Engineer: The target is the phage gp6-like head-tail connector protein from an unclassified Microbacterium.

Target sequence: MITLADLKAYLDIESTKDDPFIGACAATADALLGAYVGDAVVPEVILERAALEVGAELFIRRATRGANAGQIGTLEGPTFRTARDPLTGVYAMLAPFVGPGVA

Starting binder: SEEEEELELLLEFAEEVLEILREVPDEEELEELIEELMREYGVSEVEVWWDKGGEPYVEVYSKNSDGDQWFLSHGSSFEPFFAEDQ

The two are predicted to dock like this:
């Protein structure tokens, strides 16, 4: 649905240091949307916008984790957390095309 | 290879976490079970969520033998996705 370059442009990131992770965010967004949408017919521009929103959400969660949720590597123990569904922000955008019939 | 073995262990861990998320309703009990499992597998950080349909998903962050951080995303609705973080 979207590329590494697409998501970087959306996030306004020029550095290459996070390219592996940003690529993972894009790929994960594609997988999550693919699983949710299934065989529903969704306009490509809507899917692309949703993928950008989901990929950006995944990136921001990780990128700001140390600032908001406690520092990774500050404590010497496992960290377990619950989060909101990363598709939360795009369900409304997809609703006209996917609808309540998706199981 | 060593990378394939590490991926298999992380996948095995993620599947056990997903099973706990499906079976255990109490949030405090979930946390205790998952943290014990994290210690058993040597996993440093786990984040979970449920989608709109109530299906669980897990993201695992772990360090490999070189100190690089691994990222695994897994859920009952799709094949696991693995990426090296940093």
């Amino acid at each position: 649905m979207i590329t590494l370059a697409d998501l970087k442009a959306y996030l306004d990131i020029e550095s290459t240091k996070d390219d592996p992770f940003i690529g993972a965010c894009a790929a994960t967004a594609d997988a999550l949307l693919g699983a949710y949408v299934g065989d529903a017919v969704v306009p490509e521009v809507i899917l692309e916008r949703a993928a950008l929103e989901v990929g950006a959400e995944l990136f921001i969660r990780r990128a700001t984790r140390g600032a908001n949720a406690g520092q990774i590597g500050t404590l010497e123990g496992p960290t377990f957390r619950t989060a909101r569904d990363p598709l939360t922000g795009v369900y409304a955008m997809l609703a006209p095309f996917v609808g309540p019939g998706v199981a | 290879s060593e990378e394939e073995e590490e991926l298999e262990l992380l996948l095995e861990f993620a599947e056990e976490v997903l099973e706990i998320l499906r079976e255990v309703p109490d949030e405090e009990e979930l946390e205790e079970l998952i943290e014990e499992l994290m210690r058993e597998y040597g996993v440093s950080e786990v984040e979970v969520w449920w989608d709109k349909g109530g299906e669980p998903y897990v993201e695992v962050y772990s360090k490999n033998s070189d100190g690089d951080q691994w990222f695994l995303s897994h859920g009952s609705s799709f094949e696991p996705f693995f990426a090296e973080d940093q």

Analyst: Every structure and binding outcome here comes from computation, not from experiment.

Engineer: Round one is K52P, in a binder loop. The lysine lies against target Y91, and its backbone hydrogen-bonds to target D85 and Y91. What happens?

Analyst: It underperforms the starting design in silico, so the lysine stays. No reliable pose emerges for the mutant. Proline lacks an amide hydrogen and restricts the backbone, which may disturb the loop's hydrogen bonding.

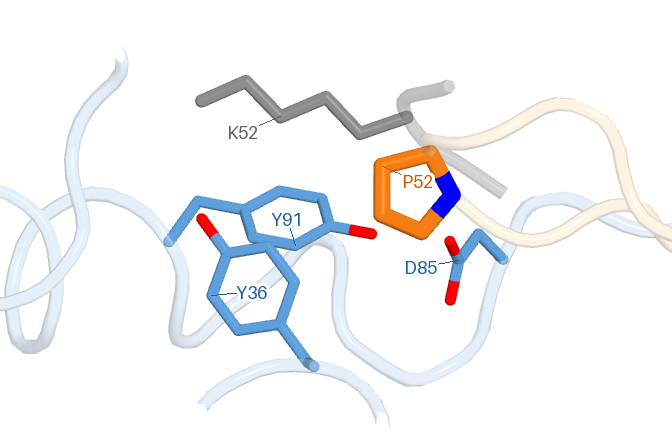
K52P near target Y36, D85 and Y91, with the old side chain gray, the new one orange and target residues blue. Dashes in these pictures mark polar contacts in a single prediction; some don't hold up in repeat predictions, and the text doesn't count them.

Engineer: What about F81I, in the binder's fourth strand? The phenylalanine rests on target A27.

Analyst: That gives a large predicted gain and becomes the working design. Isoleucine touches target A24 and T28 as well as A27, so its compact, branched shape probably fits this helical surface better than a flat ring. Binder D85 also ends up near the like-charged target D18.

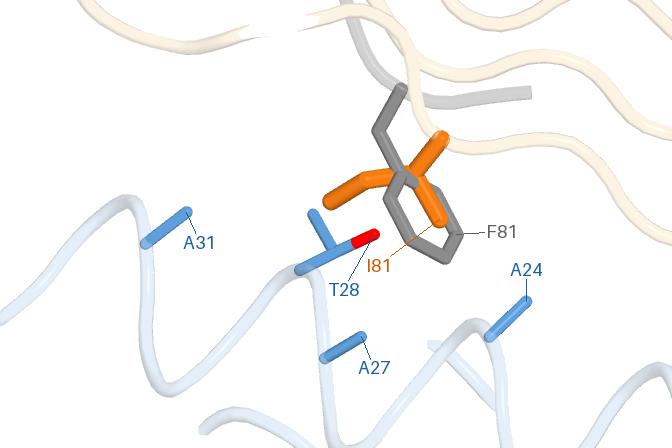
F81I with target A24, A27, T28 and A31.

Engineer: Next is E27Y, in the binder's second helix, where the glutamate only grazes target T82.

Analyst: The prediction is about level, and E27 stays. Tyrosine lies against target F80 and T82, and binder S73 gains a hydrogen bond to target T28. Why these additions bring no benefit is unclear.

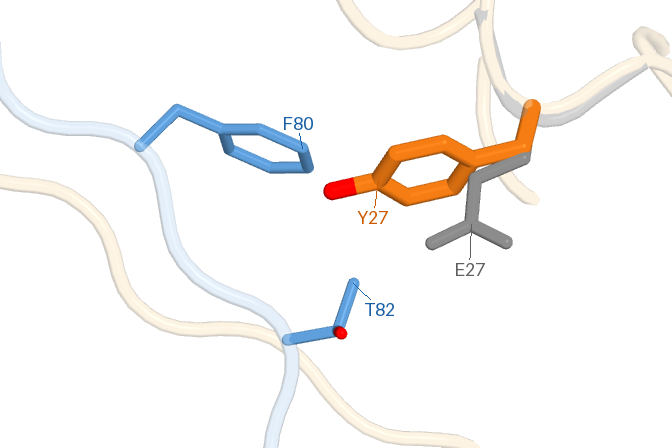
E27Y with target F80 and T82.

Engineer: And I81S, replacing the binder isoleucine that covers target A24, A27 and T28?

Analyst: It underperforms by a wide margin in silico, so we keep isoleucine. Serine hydrogen-bonds to target T28 but gives up the nonpolar packing. Taken with the phenylalanine result, this suggests the site needs a hydrophobic side chain of the right shape.

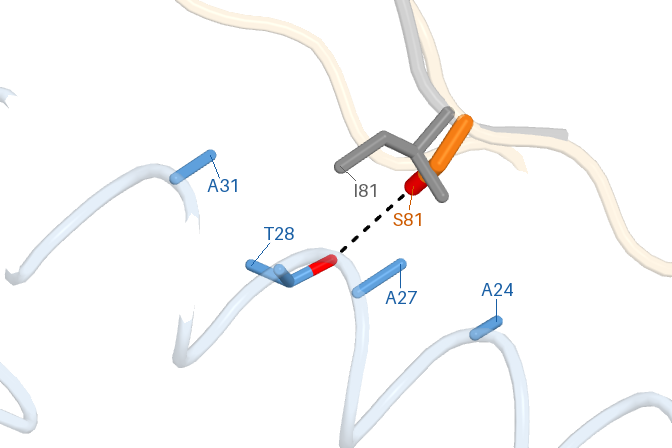
I81S with target A24, A27, T28 and A31.

Engineer: W49S changes the binder's first strand. The tryptophan sits against target L32, D85 and P86. How does it fare?

Analyst: There is no real predicted change, and tryptophan remains. Serine only brushes target A83 through P86. Meanwhile, binder Y57 picks up target T28 and P86, and binder S73 hydrogen-bonds to target T28. These neighbours may compensate for the missing ring.

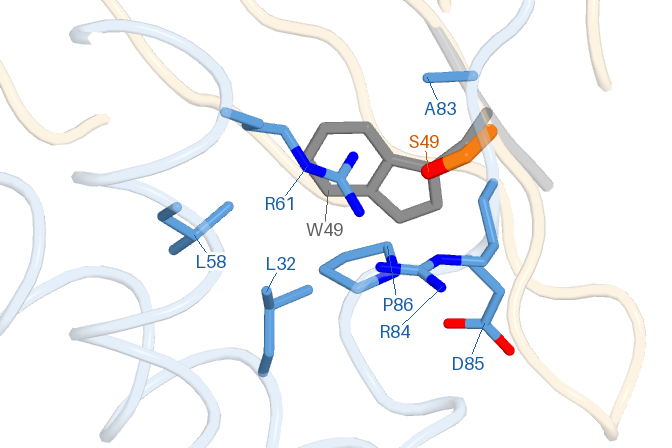
W49S with target L32, L58, R61 and A83 through P86.

Engineer: Now K52P again, this time in the design carrying F81I. Here the lysine touches target Y91 and makes a backbone hydrogen bond to target D85.

Analyst: It is a predicted loss, and K52 stays. Proline still meets target Y91, but the bond to target D85 is gone. With the same result in both backgrounds, the loop probably needs backbone geometry or hydrogen bonding that proline cannot supply.

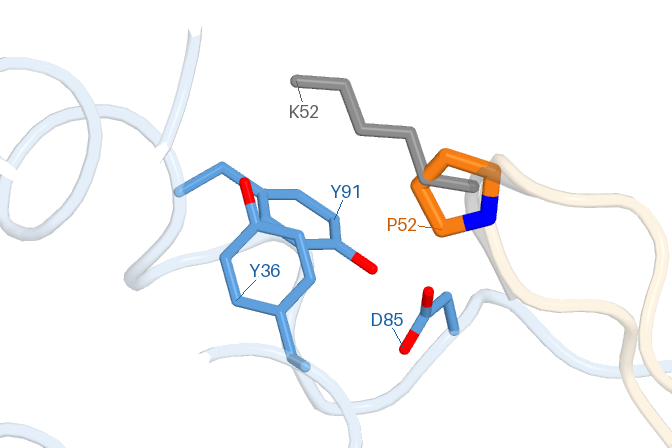
K52P with target Y36, D85 and Y91.

Engineer: What does E47L do? This glutamate in the binder's first strand forms salt bridges with target R62 and R65 and touches target A83.

Analyst: It comes out about even in silico, so E47 is kept. Leucine loses the salt bridges but nestles against target R61, R81 and A83. Arginine has a nonpolar stem, and packing there may offset the lost charge pairing.

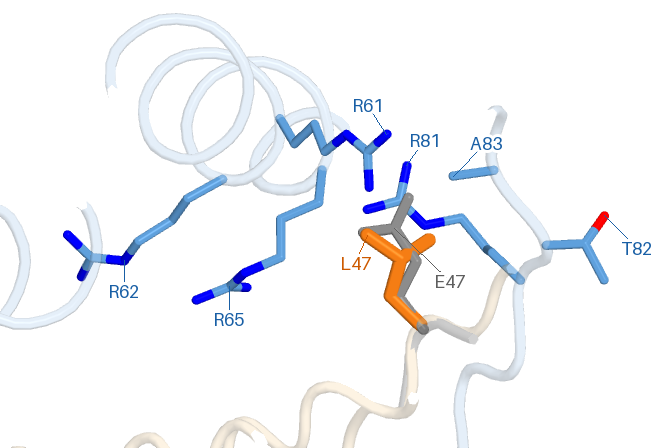
E47L with target R61, R62, R65, R81, T82 and A83.

Engineer: Then there is A83I, in the binder's fourth strand, where alanine contacts target P20.

Analyst: It underperforms the working design in silico and is dropped. Isoleucine touches target P20 and A24, and binder D85 no longer sits close to target D18. Both look helpful, so the contacts don't explain the loss. The extra bulk may be awkward to accommodate.

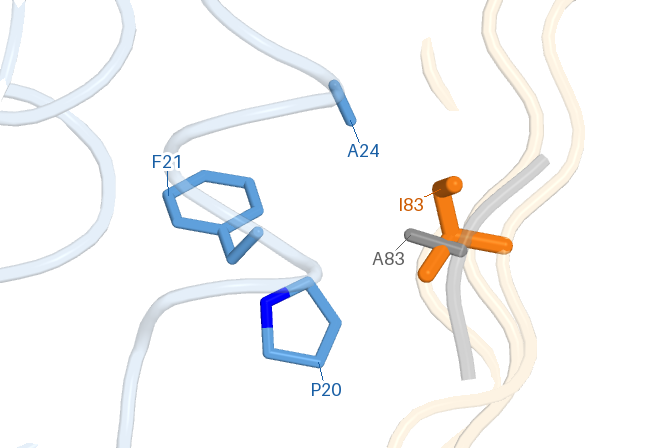
A83I with target P20, F21 and A24.

Engineer: How about S73F, in the binder's third strand? The serine makes only light contact with target T28.

Analyst: This mutation outperforms in silico and joins F81I in the working design. The ring settles against target F21, A24 and T28, while binder F71 loses its contact with A24. Phenylalanine likely covers a nonpolar patch that serine is too small to fill.

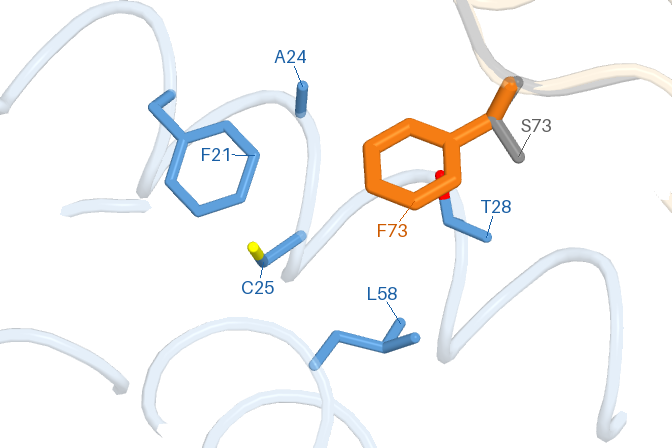
S73F with target F21, A24, C25, T28 and L58.

Engineer: Next door is H74D. That binder histidine has no consistent contact with the target.

Analyst: The predicted loss is large, and histidine stays. Aspartate makes no lasting contact either, but binder F71 loses target F21, and binder F73 loses target F21 and A24. Binder E45 gains contact with target R65. The effect seems indirect: aspartate is poorly suited to strands and may unsettle the one presenting both rings.

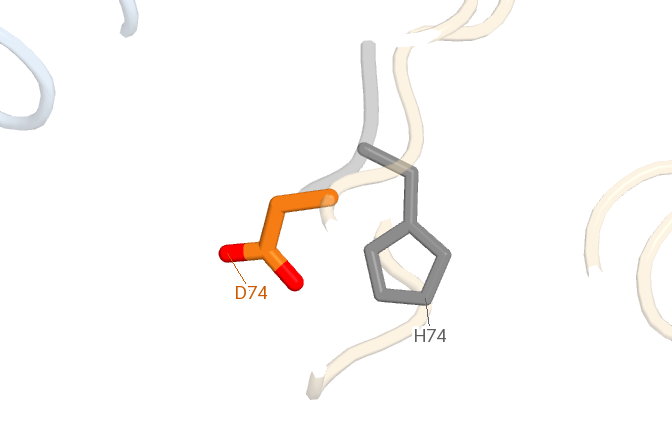
H74D, with no target residue close enough to be drawn.

Engineer: What about D85N, in the binder's fourth strand? The aspartate just skims target K17 and P20.

Analyst: It brings a predicted gain and is carried forward with F81I/S73F. Asparagine hydrogen-bonds to target D18, the residue that the binder's aspartate approached in round two. An amide of similar size probably helps by replacing a potentially repulsive charge with a hydrogen-bond donor.

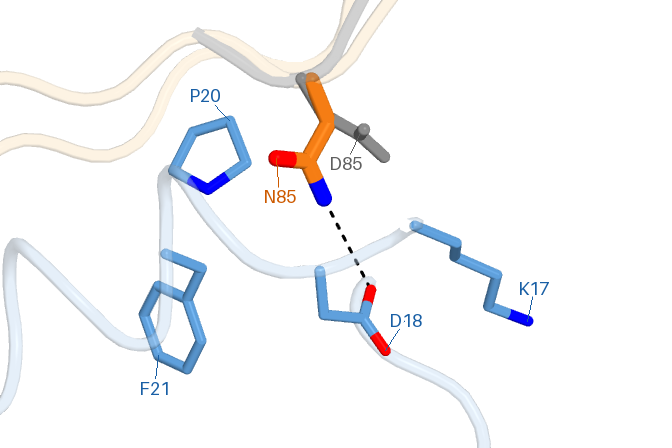
D85N with target K17, D18, P20 and F21.

Engineer: Now F73V, exchanging the binder ring that lies across target F21, A24 and T28.

Analyst: Valine underperforms heavily in silico, so F73 stays. Of those target residues it retains only T28, and binder E47 loses a salt bridge with target R61. Being hydrophobic appears insufficient here. Like serine, valine seems too short to reach target F21 and A24.

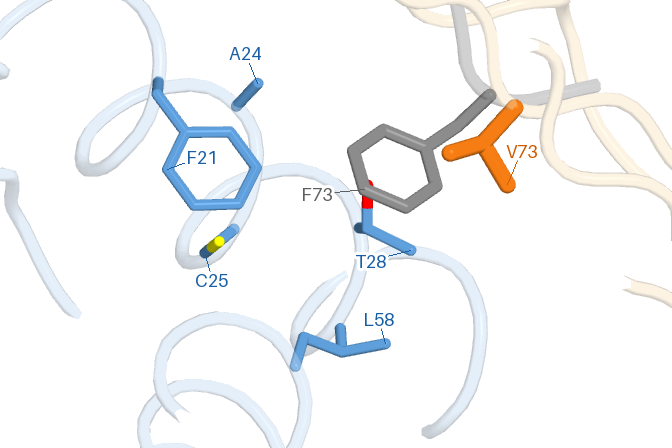
F73V with target F21, A24, C25, T28 and L58.

Engineer: S44N is in the binder's first strand, where serine makes a backbone-to-backbone hydrogen bond with target T79. What is the result?

Analyst: The prediction hardly moves, and serine remains. Asparagine keeps the same bond, though binder E47 loses contact with target R81. Because the bond joins main-chain atoms, either side chain can probably support it.

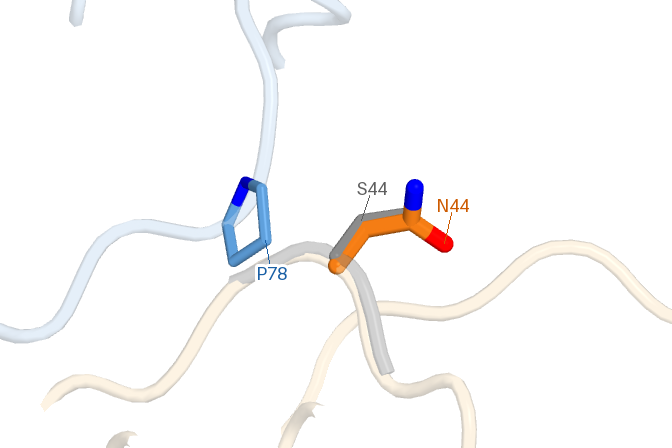
S44N with target P78.

Engineer: And I34V, in the binder's second helix? The isoleucine leans on target F80.

Analyst: The two are comparable in silico, and we keep I34. Valine still reaches target F80, so a slightly smaller nonpolar side chain appears adequate.

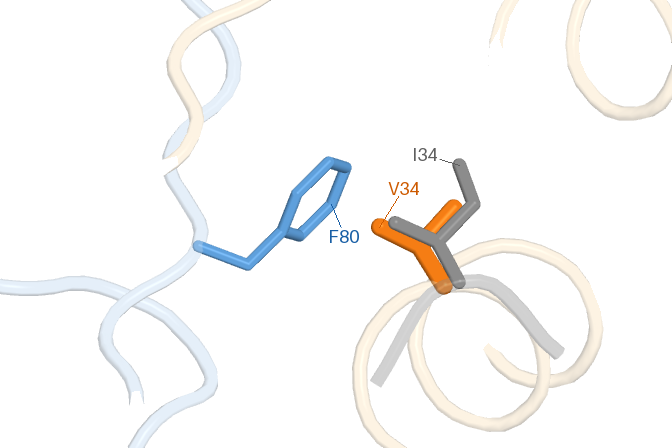
I34V with target F80.

Engineer: Beside it is E35L. That binder glutamate has only a glancing contact with target F80.

Analyst: There is neither a predicted gain nor a loss, so E35 stays. Leucine rests against target P78 and F80. Binder E31, I34 and M38 already cover this stretch, which may leave little to gain.

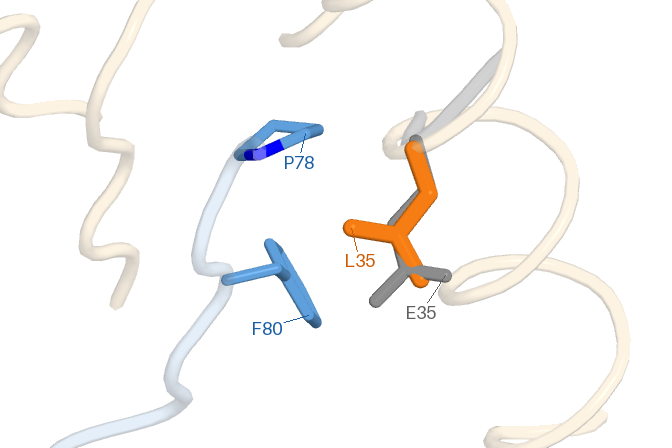
E35L with target P78 and F80.

Engineer: What happens with E47I? The binder glutamate now forms salt bridges with target R61 and R65 and contacts target R81 and A83.

Analyst: That is a predicted loss, and glutamate is retained. Isoleucine forfeits the salt bridges and only grazes target R81 and A83, while binder E59 loses its salt bridge with target R62. Leucine also gave up the charge, in an earlier background, but made new packing contacts. Isoleucine branches closer to the backbone and may be unable to compensate in that way.

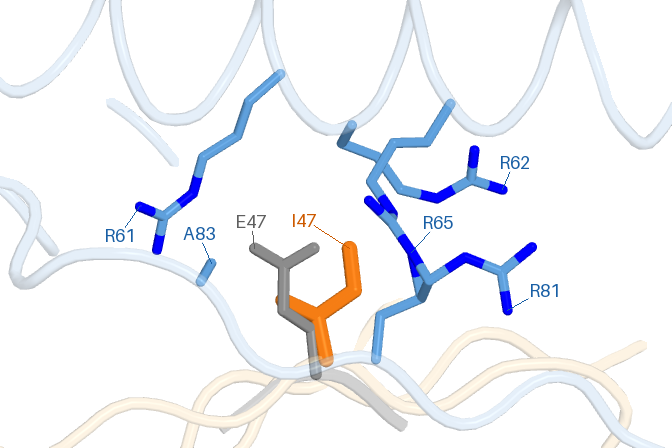
E47I with target R61, R62, R65, R81 and A83.

Engineer: Which design is best overall?

Analyst: The one carrying S73F/F81I/D85N. It far outperforms the starting design in silico, and its interface is predicted with confidence.

Final binder: SEEEEELELLLEFAEEVLEILREVPDEEELEELIEELMREYGVSEVEVWWDKGGEPYVEVYSKNSDGDQWFLFHGSSFEPIFAENQ

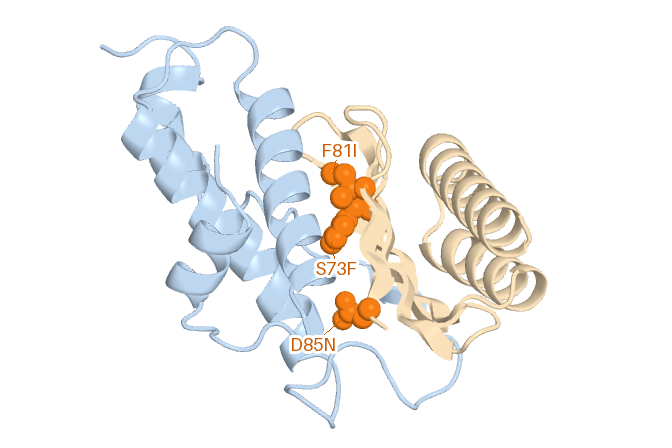
The whole final complex, with the target pale blue, the binder pale orange and the side chains that differ from the start as orange spheres.

Engineer: So what does this target want from a binder?

Analyst: The predictions favor well-fitted nonpolar cover over target F21, A24, A27 and T28, with a large aromatic ring at binder position 73 and a compact isoleucine at 81. Nearby, they favor a small alanine at binder 83 and a neutral hydrogen-bond donor at 85, facing target D18.

In the model, binder S44, V46 and V48 pair backbone to backbone with target T79, R81 and A83, while the binder's second helix covers target P78 and F80. Binder E45, E47 and E59 meet the target's arginines R61, R62 and R65, although leucine is tolerated at 47. Binder W49, Y57 and F78 gather around target L32, with the tryptophan apparently replaceable, and the K52 loop hydrogen-bonds to target D85 and Y91.

The predictions argue against proline at binder 52, short side chains at 73, serine at 81, and isoleucine at 47 or 83. They also disfavor aspartate at 74, even though that position makes no lasting contact with the target. Adding nonpolar contact around target F80, from binder 27 or 35, brings no predicted benefit.